# Antibody substitutions on an AraC/XylS-type domain

## The target and the starting design

The target is an HTH araC/xylS-type domain-containing protein from a Verrucomicrobiota bacterium, and the sequence used may be one domain of it. Domains of this family typically bind DNA through helix-turn-helix motifs. All structures here are computed models, and every effect on binding described below is likewise the output of structure prediction, not of a laboratory assay.

Target sequence: MSPKNYINAMRLNGVHKQLRGAQPGQIRVADAANNWGFWHMGQFAADYRKLFGENPSATLGCNAQPCKPTCPFRSKCLICRA

The binder is an antibody Fv, made of a heavy-chain variable domain (VH) and a light-chain variable domain (VL). Residues are numbered sequentially along each chain.

Starting design: VH: QVQLVQSGAEVKKPGSSVKVSCKASGGSISDHVISWVRQAPGQGLEWMGWILLSIDGDNYAQKFQGRVIITADESSNTAYMELNSLKSEDTAVYYCAKVWTSDDDDDDDDTGSALDIWGQGTMVTVSS VL: DIVLTQTPLSLPVSLGDQASISCRSSQSLLDSDGNTYLHWYLQKPGQSPKLLIYKVSNRFSGVPDRFSGSGSGTDFTLKISRVEAEDLGVYFCSQDGPNDLTTFGAGTKLELK

In silico complex, binder last:
Amino acid sequence: MSPKNYINAMRLNGVHKQLRGAQPGQIRVADAANNWGFWHMGQFAADYRKLFGENPSATLGCNAQPCKPTCPFRSKCLICRA
Amino acid sequence: QVQLVQSGAEVKKPGSSVKVSCKASGGSISDHVISWVRQAPGQGLEWMGWILLSIDGDNYAQKFQGRVIITADESSNTAYMELNSLKSEDTAVYYCAKVWTSDDDDDDDDTGSALDIWGQGTMVTVSS
Amino acid sequence: DIVLTQTPLSLPVSLGDQASISCRSSQSLLDSDGNTYLHWYLQKPGQSPKLLIYKVSNRFSGVPDRFSGSGSGTDFTLKISRVEAEDLGVYFCSQDGPNDLTTFGAGTKLELK
């Protein structure tokens, strides 16, 4: 395993942990990715899916609480309830 | 080998809105960043924004913030760009395009947002 | 905002000529990761743009080796070693900012004398 692949895996695990610990609407996936040093969302999402077997939005959505009447317009408040 | 096919040409009056569709085939739209780029007649290319369903994310050029809405529907495998409050200077060809991502096992190379697959373009004419 | 300035805006050539197109950025495009996200596209008349070169110097799949890209920092060049008829059209440079914010140069039209 190359040093860069190890560092990227560490960064992807950081994003994963952050998304698992947050509620939809508390953070955008892009902001979590930026926090861990990912700035190109297409490649980030592809690499994330390769490592975890799910999209980043699915990781965040599985922590959903009952949807509030007003959500940030980019948030999917009901993703994991179904 | 993804292909992008756009809706047909439209003629609109100032103050109205237009919604252009971009249907993907040969792959799922949810796996790709879809960008929208326009080109006024005889002019250069102007990036408008992108959507990526896999992160529930989008972003817009500051010039278009508040007037453009980019959406996508996974069930129809189609992205959409809606431009509101049309003016004559919005007359342009509107393109959807896909960001290229590396599927190489060697993950040492970072990728950018180069656009590898483009739709055929949709002419939108705004005239009084 | 990053501005890309292309010169010349029009480049008349004869077939077989070498052509050279410049793209100059208002600020350095060298990213903190050591990459430079500058790309080149060709738009033939009546067609959508096509990707030619990504990240300064890498030819995209199917692009002939007569196309080459070079440069660093703020100054970038696309060269065509021997212009062929299918190379005629408008060439655009572009750059990617954080979160895929993209800007384009104004274009350089490669046309016959």

In the model, the starting design sits on a mostly helical surface of the target. At its centre, W50 and L52 of VH, both in CDR-H2, rest against target M41. I55 of VH reaches the same methionine together with target V29 and P56. Beside them, S54 of VH lies against target N55, and its backbone hydrogen-bonds to target S57.

CDR-H3 of VH is long and carries a run of aspartates from D103 to D110. D105 forms a salt bridge with target K50, while D108 hydrogen-bonds to target S2 and lies against target K4. Nearer the middle, T101 and T111 of VH both meet target Q43. VL covers the other edge: Y37 and D100 contact target H40, P98 contacts target W39, and N99 hydrogen-bonds to target N34 through its side chain and to W39 through its backbone.

## D to A at position 96 of VL

The first design replaces an aspartate in CDR-L3, D to A at position 96 of VL, and it brings a predicted gain. It becomes the template for what follows. D96 only grazes target H40, and A96 does the same, so the contacts do not explain the improvement. One possible reason is that the aspartate's charge has no partner on the target, and alanine removes it at no cost.

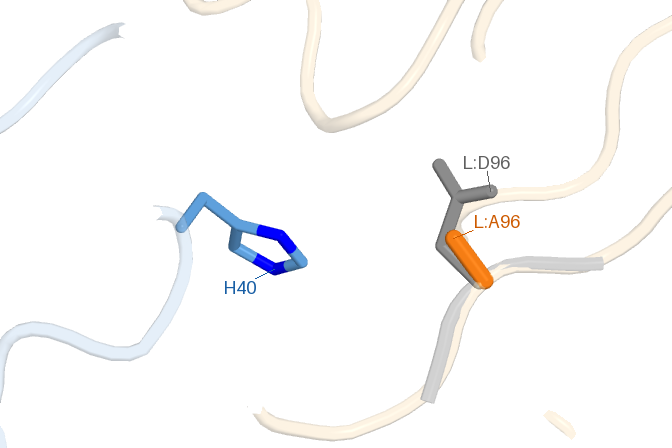
Close-up of D to A at position 96 of VL near target H40, with the old side chain in gray, the new one in orange and the target in blue. Throughout, dashed lines are the polar contacts of just the one model drawn; the text counts only contacts that most of the models share.

## D to R at position 58 and S to I at position 113 of VH

This design pairs D to R at position 58, in CDR-H2, with S to I at position 113, in CDR-H3. The result is a predicted loss, and the template stays as it was. Position 58 has no steady contact with the target before or after the change. At position 113, the serine just brushes target H40, whereas the isoleucine packs against it. The added contact evidently does not rescue the design. Exchanging an acid for a base may be unfavourable opposite a target surface that displays several lysines and arginines, but the two substitutions are not separated, so neither can be blamed.

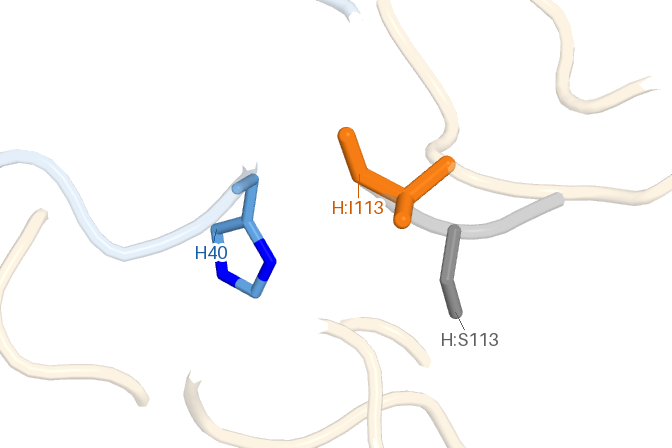
Close-up of S to I at position 113 of VH, with target H40.

## G to L at position 97 of VL

Next to the alanine already in the template, G to L at position 97 of VL gives a predicted loss and is not kept. Both the glycine and the leucine only skim target H40, so the larger side chain gains no real contact. Glycine has no side chain and allows the backbone unusual freedom; leucine may cost CDR-L3 some of that freedom, or simply be too bulky there.

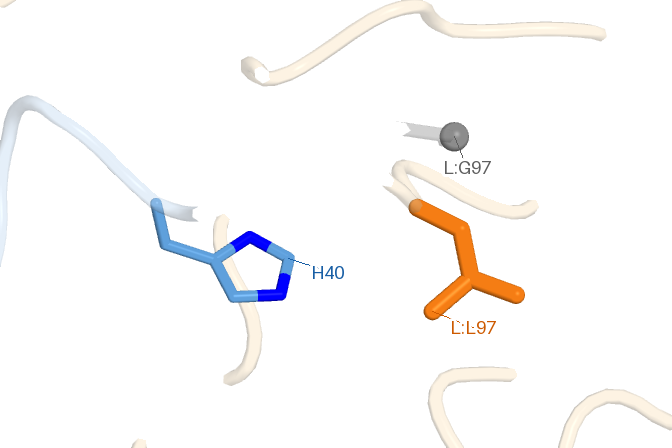
Close-up of G to L at position 97 of VL, with target H40.

## S to V at position 54 and T to N at position 101 of VH, with N to S at position 99 of VL

Three loops change together here: S to V at position 54 in CDR-H2, T to N at position 101 in CDR-H3, and N to S at position 99 in CDR-L3. The predicted loss is large, and the template is retained. V54 keeps its predecessor's contact with target N55 and its backbone hydrogen bonds to target S57. N101 still meets target G42 but no longer Q43. S99 keeps the backbone pairing with target W39 but loses the side-chain hydrogen bond to target N34, while the unchanged S113 of VH gains one to target H40. The shorter serine at position 99 probably cannot reach N34, which may contribute, though the design does not show which substitution does the damage.

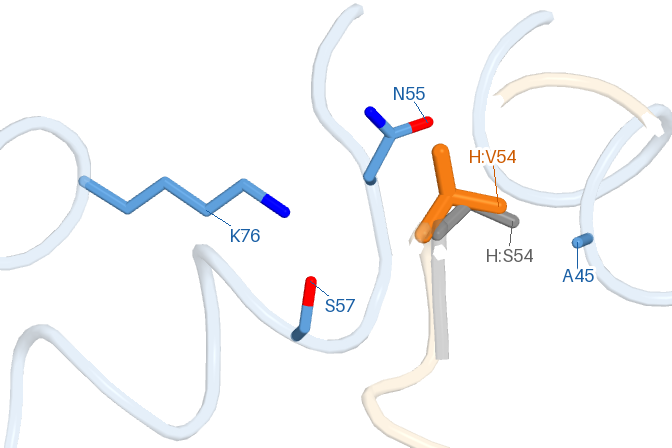
Close-up of S to V at position 54 of VH, with target A45, N55, S57 and K76.

## S to A at position 54, D to E at position 103 and G to F at position 112 of VH

Position 54 changes again, this time S to A, alongside D to E at position 103 and G to F at position 112 in CDR-H3. Together they yield a predicted gain, and all three enter the template. A54 preserves the contact with target N55 and the backbone bonds to S57, none of which depends on the serine hydroxyl. E103 gives up a backbone hydrogen bond to target K50, F112 has no steady contact, and D100 of VL loses its hydrogen bond to target H40. Elsewhere, D31 of VH settles against target R49, and T111 of VH packs on H40 and Q43. The approach of acidic D31 to basic R49 is a plausible source of the gain, but the credit cannot be divided among the three substitutions.

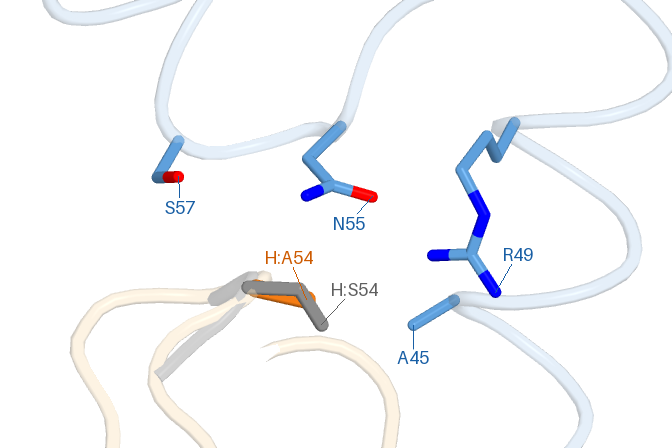
Close-up of S to A at position 54 of VH, with target A45, R49, N55 and S57.

## D to G at position 106 of VH

Within the aspartate run of CDR-H3, D to G at position 106 leaves the prediction essentially unchanged, and the template stands. Neither residue makes a steady contact with the target. The acidic side chain appears to be dispensable here, presumably because it has no partner.

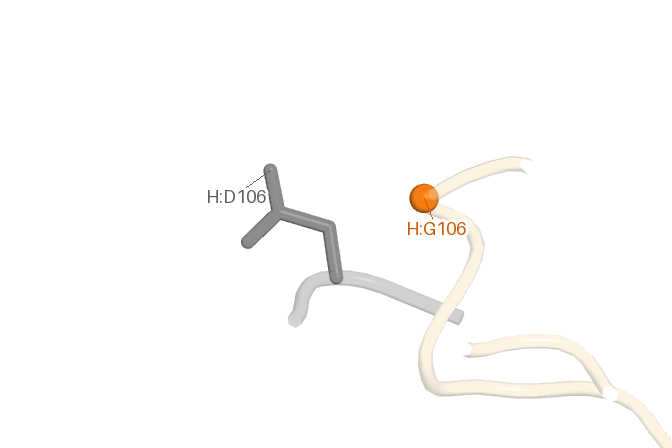
Close-up of D to G at position 106 of VH, with the old binder laid onto the new pose and no target residue close enough to be drawn.

## T to P at position 111 of VH

Further along the same loop, T to P at position 111 shows no clear predicted gain or loss, and it is not carried forward. The threonine packs on target H40 and Q43, and so does the proline. D110 of VH also acquires a salt bridge with target K4, without visible benefit. Since proline lacks the hydroxyl, the packing surface probably matters more at this position than the polar group.

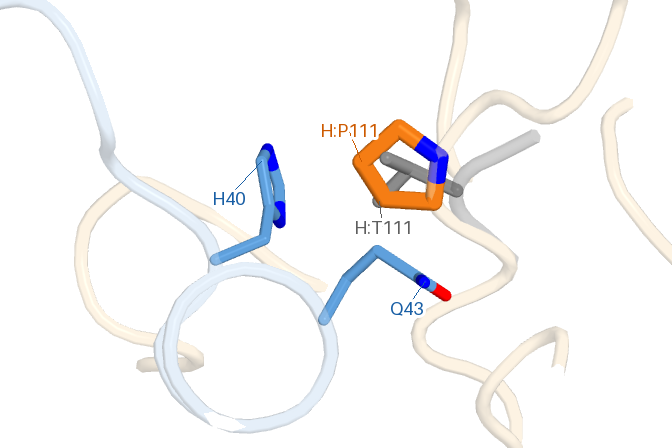
Close-up of T to P at position 111 of VH, with target H40 and Q43.

## A to Y at position 54 of VH

The alanine of the template is exchanged for a large aromatic residue, A to Y at position 54, and a large predicted loss follows. The template is unchanged. A54 lies against target N55, with its backbone bonded to S57. With Y54 the model no longer places the binder reliably, so no contacts can be read from it. Tyrosine is far bigger than alanine, and a lack of room beside the target is the likeliest explanation.

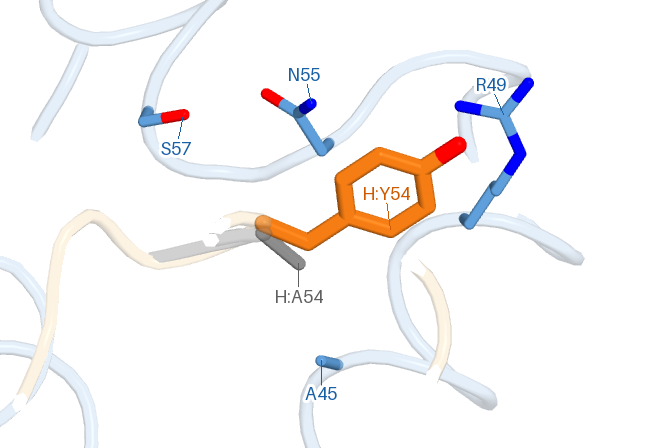
Close-up of A to Y at position 54 of VH, with target A45, R49, N55 and S57.

## D to E at position 109 of VH

Lengthening an acidic side chain, D to E at position 109 in CDR-H3, produces a prediction level with the template, which is kept. D109 lightly touches target K4, and E109 has no steady contact. The charge is the same in both, and neither residue seems to use it firmly.

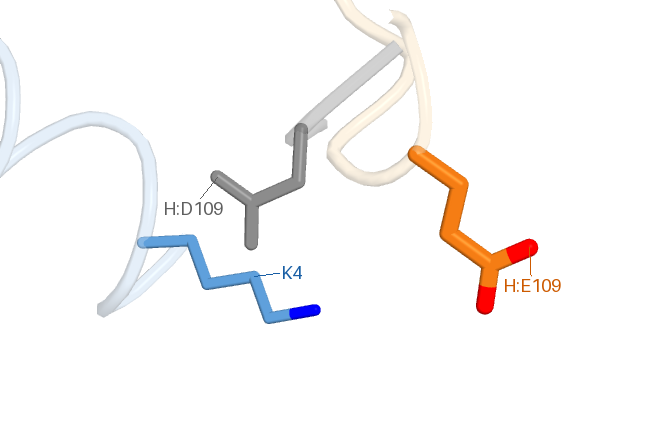
Close-up of D to E at position 109 of VH, with target K4.

## L to T at position 52 of VH

In CDR-H2, L to T at position 52 results in a predicted loss, so the leucine remains. L52 packs on target M41, and T52 makes no steady contact. New contacts appear elsewhere in VH: S30, through its backbone, and D31 hydrogen-bond to target N55, and D109 packs on target N5. They do not compensate. Threonine is smaller and more polar than leucine, which probably suits the greasy methionine less well.

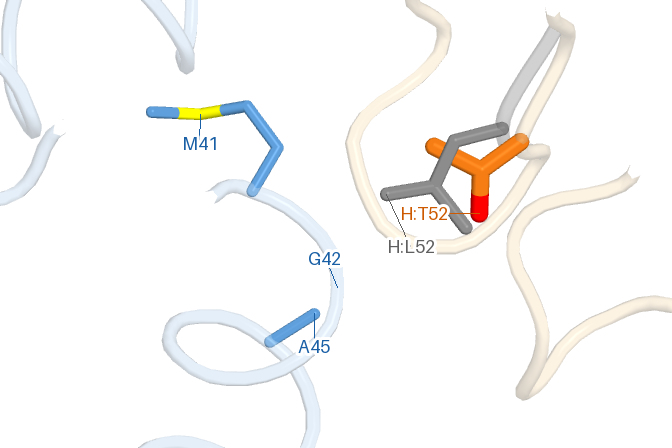
Close-up of L to T at position 52 of VH, with target M41, G42 and A45.

## D to V at position 108 of VH

Back in the aspartate run, D to V at position 108 makes no appreciable difference to the prediction, and the template holds. In the template D108 has only fleeting contact with target S2 and N5; V108 keeps a trace of the contact with N5. With so little touching the target, charged and greasy side chains may be equally tolerable.

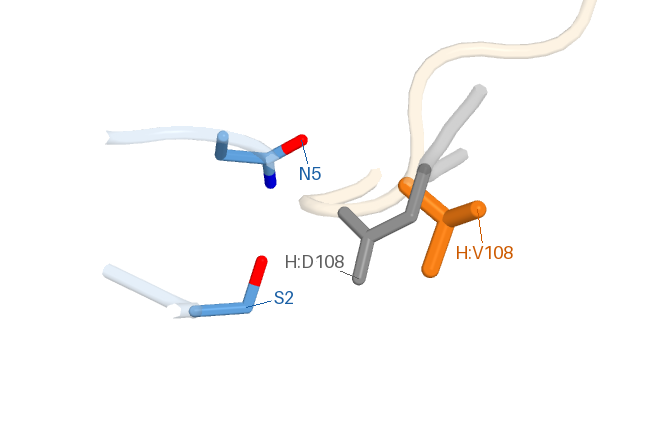
Close-up of D to V at position 108 of VH, with target S2 and N5.

## L to I at position 52 of VH

A closer relative of leucine is placed at the same CDR-H2 position, L to I at position 52, and it too gives a predicted loss. L52 is retained. I52 still packs on target M41, and D100 of VL regains its hydrogen bond to target H40, so the contacts do not account for the result. Isoleucine matches leucine in size and greasiness but branches closer to the backbone, and that difference in shape may be what matters.

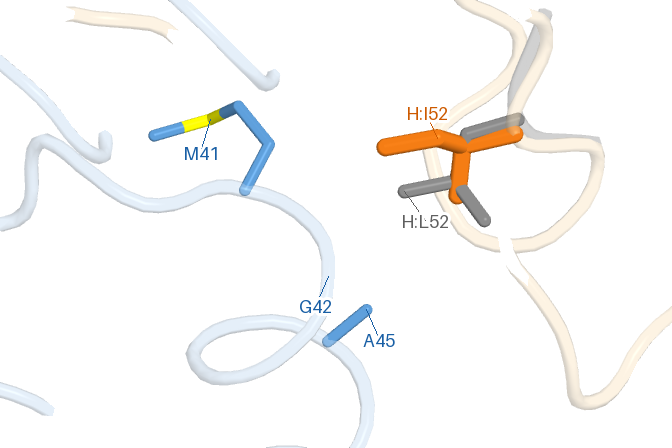
Close-up of L to I at position 52 of VH, with target M41, G42 and A45.

## V to Q at position 33 and D to P at position 109 of VH

This design joins V to Q at position 33, in CDR-H1, with D to P at position 109, in CDR-H3. It shows a predicted gain, and both substitutions pass into the template. V33 merely brushes target G42, whereas Q33 packs on it and its side chain hydrogen-bonds to the G42 backbone. D109 barely meets target K4, while P109 packs on K4, N5 and N8. Hydrogen bonds also form from D31 of VH to target N55, from the backbone of D107 of VH to target S2, and from D100 of VL to target H40. A polar amide in place of valine, and a compact nonpolar ring in place of a loosely used acid, both fit the new contacts, but their shares in the gain remain unknown.

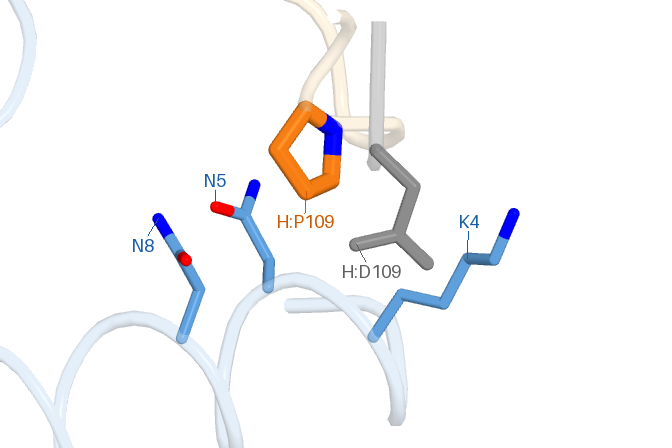
Close-up of D to P at position 109 of VH, with target K4, N5 and N8.

## D to P at position 106 of VH

Position 106 is revisited with D to P, and the predicted outcome again matches the template, which is kept. D106 skims target N5; P106 skims N5 and K50. Meanwhile D105 loses its salt bridge with target K50, and P109 its packing on K4. That the prediction holds regardless suggests that neither contact is decisive alone.

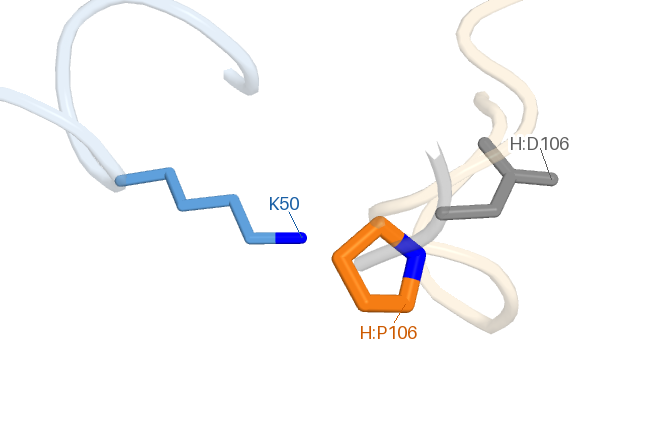
Close-up of D to P at position 106 of VH, with target K50.

## T to S at position 101 of VH

At the start of CDR-H3, T to S at position 101 has a neutral predicted effect, and the threonine stays. T101 packs on target G42, Q43 and A46, while S101 keeps only Q43. P109 adds a backbone hydrogen bond to target K4. Serine lacks threonine's methyl group, which may explain the reduced packing, but the prediction hardly registers it.

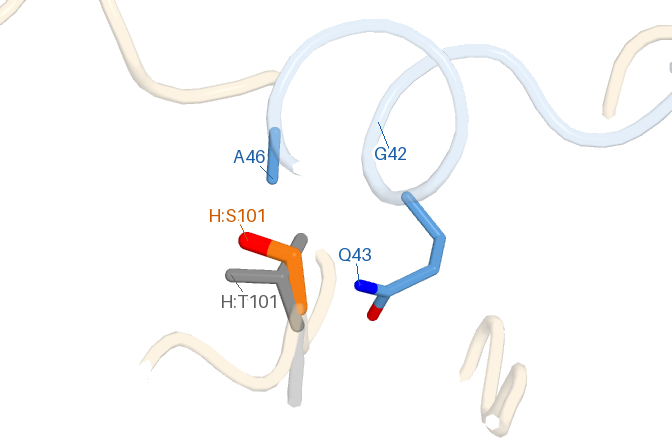
Close-up of T to S at position 101 of VH, with target G42, Q43 and A46.

## The best design

The best design overall is the one that introduces Q33 and P109. It also carries A54, E103 and F112 in VH and A96 in VL, and its predicted gain over the starting design is large.

Best design: VH: QVQLVQSGAEVKKPGSSVKVSCKASGGSISDHQISWVRQAPGQGLEWMGWILLAIDGDNYAQKFQGRVIITADESSNTAYMELNSLKSEDTAVYYCAKVWTSEDDDDDPDTFSALDIWGQGTMVTVSS VL: DIVLTQTPLSLPVSLGDQASISCRSSQSLLDSDGNTYLHWYLQKPGQSPKLLIYKVSNRFSGVPDRFSGSGSGTDFTLKISRVEAEDLGVYFCSQAGPNDLTTFGAGTKLELK

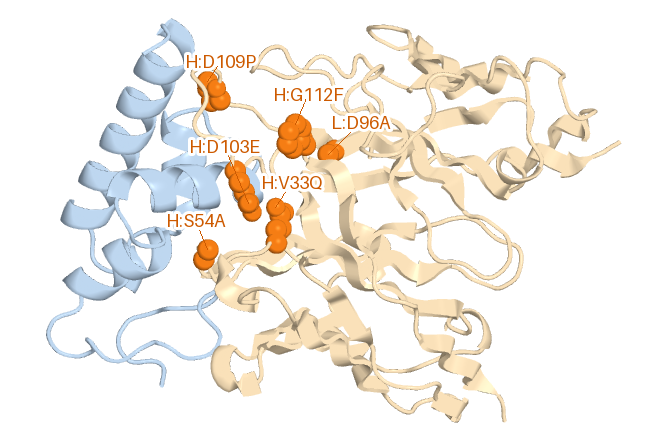
The whole complex of the best design, with the target in pale blue, the binder in pale orange and the side chains that differ from the start as orange spheres.

## What this target wants from a binder

The predictions favor a greasy centre in CDR-H2 of VH. Leucine is preferred at position 52, against target M41, since both threonine and isoleucine there bring a predicted loss. W50 and I55 share this patch, with I55 also reaching target V29, F44 and P56, but neither is tested by substitution.

At position 54 of VH, a small residue is favored. Alanine belongs to a design that gains and keeps the backbone bonds to target S57, while tyrosine alone is strongly disfavored. Valine appears only in a poor combination, so its own effect is open.

Around this centre, polar and acidic groups find partners. In the best design, D31 of VH forms a salt bridge with target R49, and Q33 of VH bonds to the G42 backbone. Proline at position 109 of VH covers target K4, N5 and N8. Glutamine and proline are supported only as a pair.

Much of the remaining CDR-H3 is tolerant. Positions 106, 108, 101 and 111 of VH accept the single substitutions tried without a clear predicted change, so extra aspartates are not evidently needed there.

On the VL side, the predictions favor alanine over aspartate at position 96 and glycine over leucine at position 97. N99, against target N34 and W39, and D100, against H40 and M41, look worth keeping on the evidence of their contacts, although N99 is changed only in combination and D100 not at all. What the predictions advise against most clearly is bulk at position 54 of VH, loss of leucine at position 52 of VH, and a large side chain at position 97 of VL.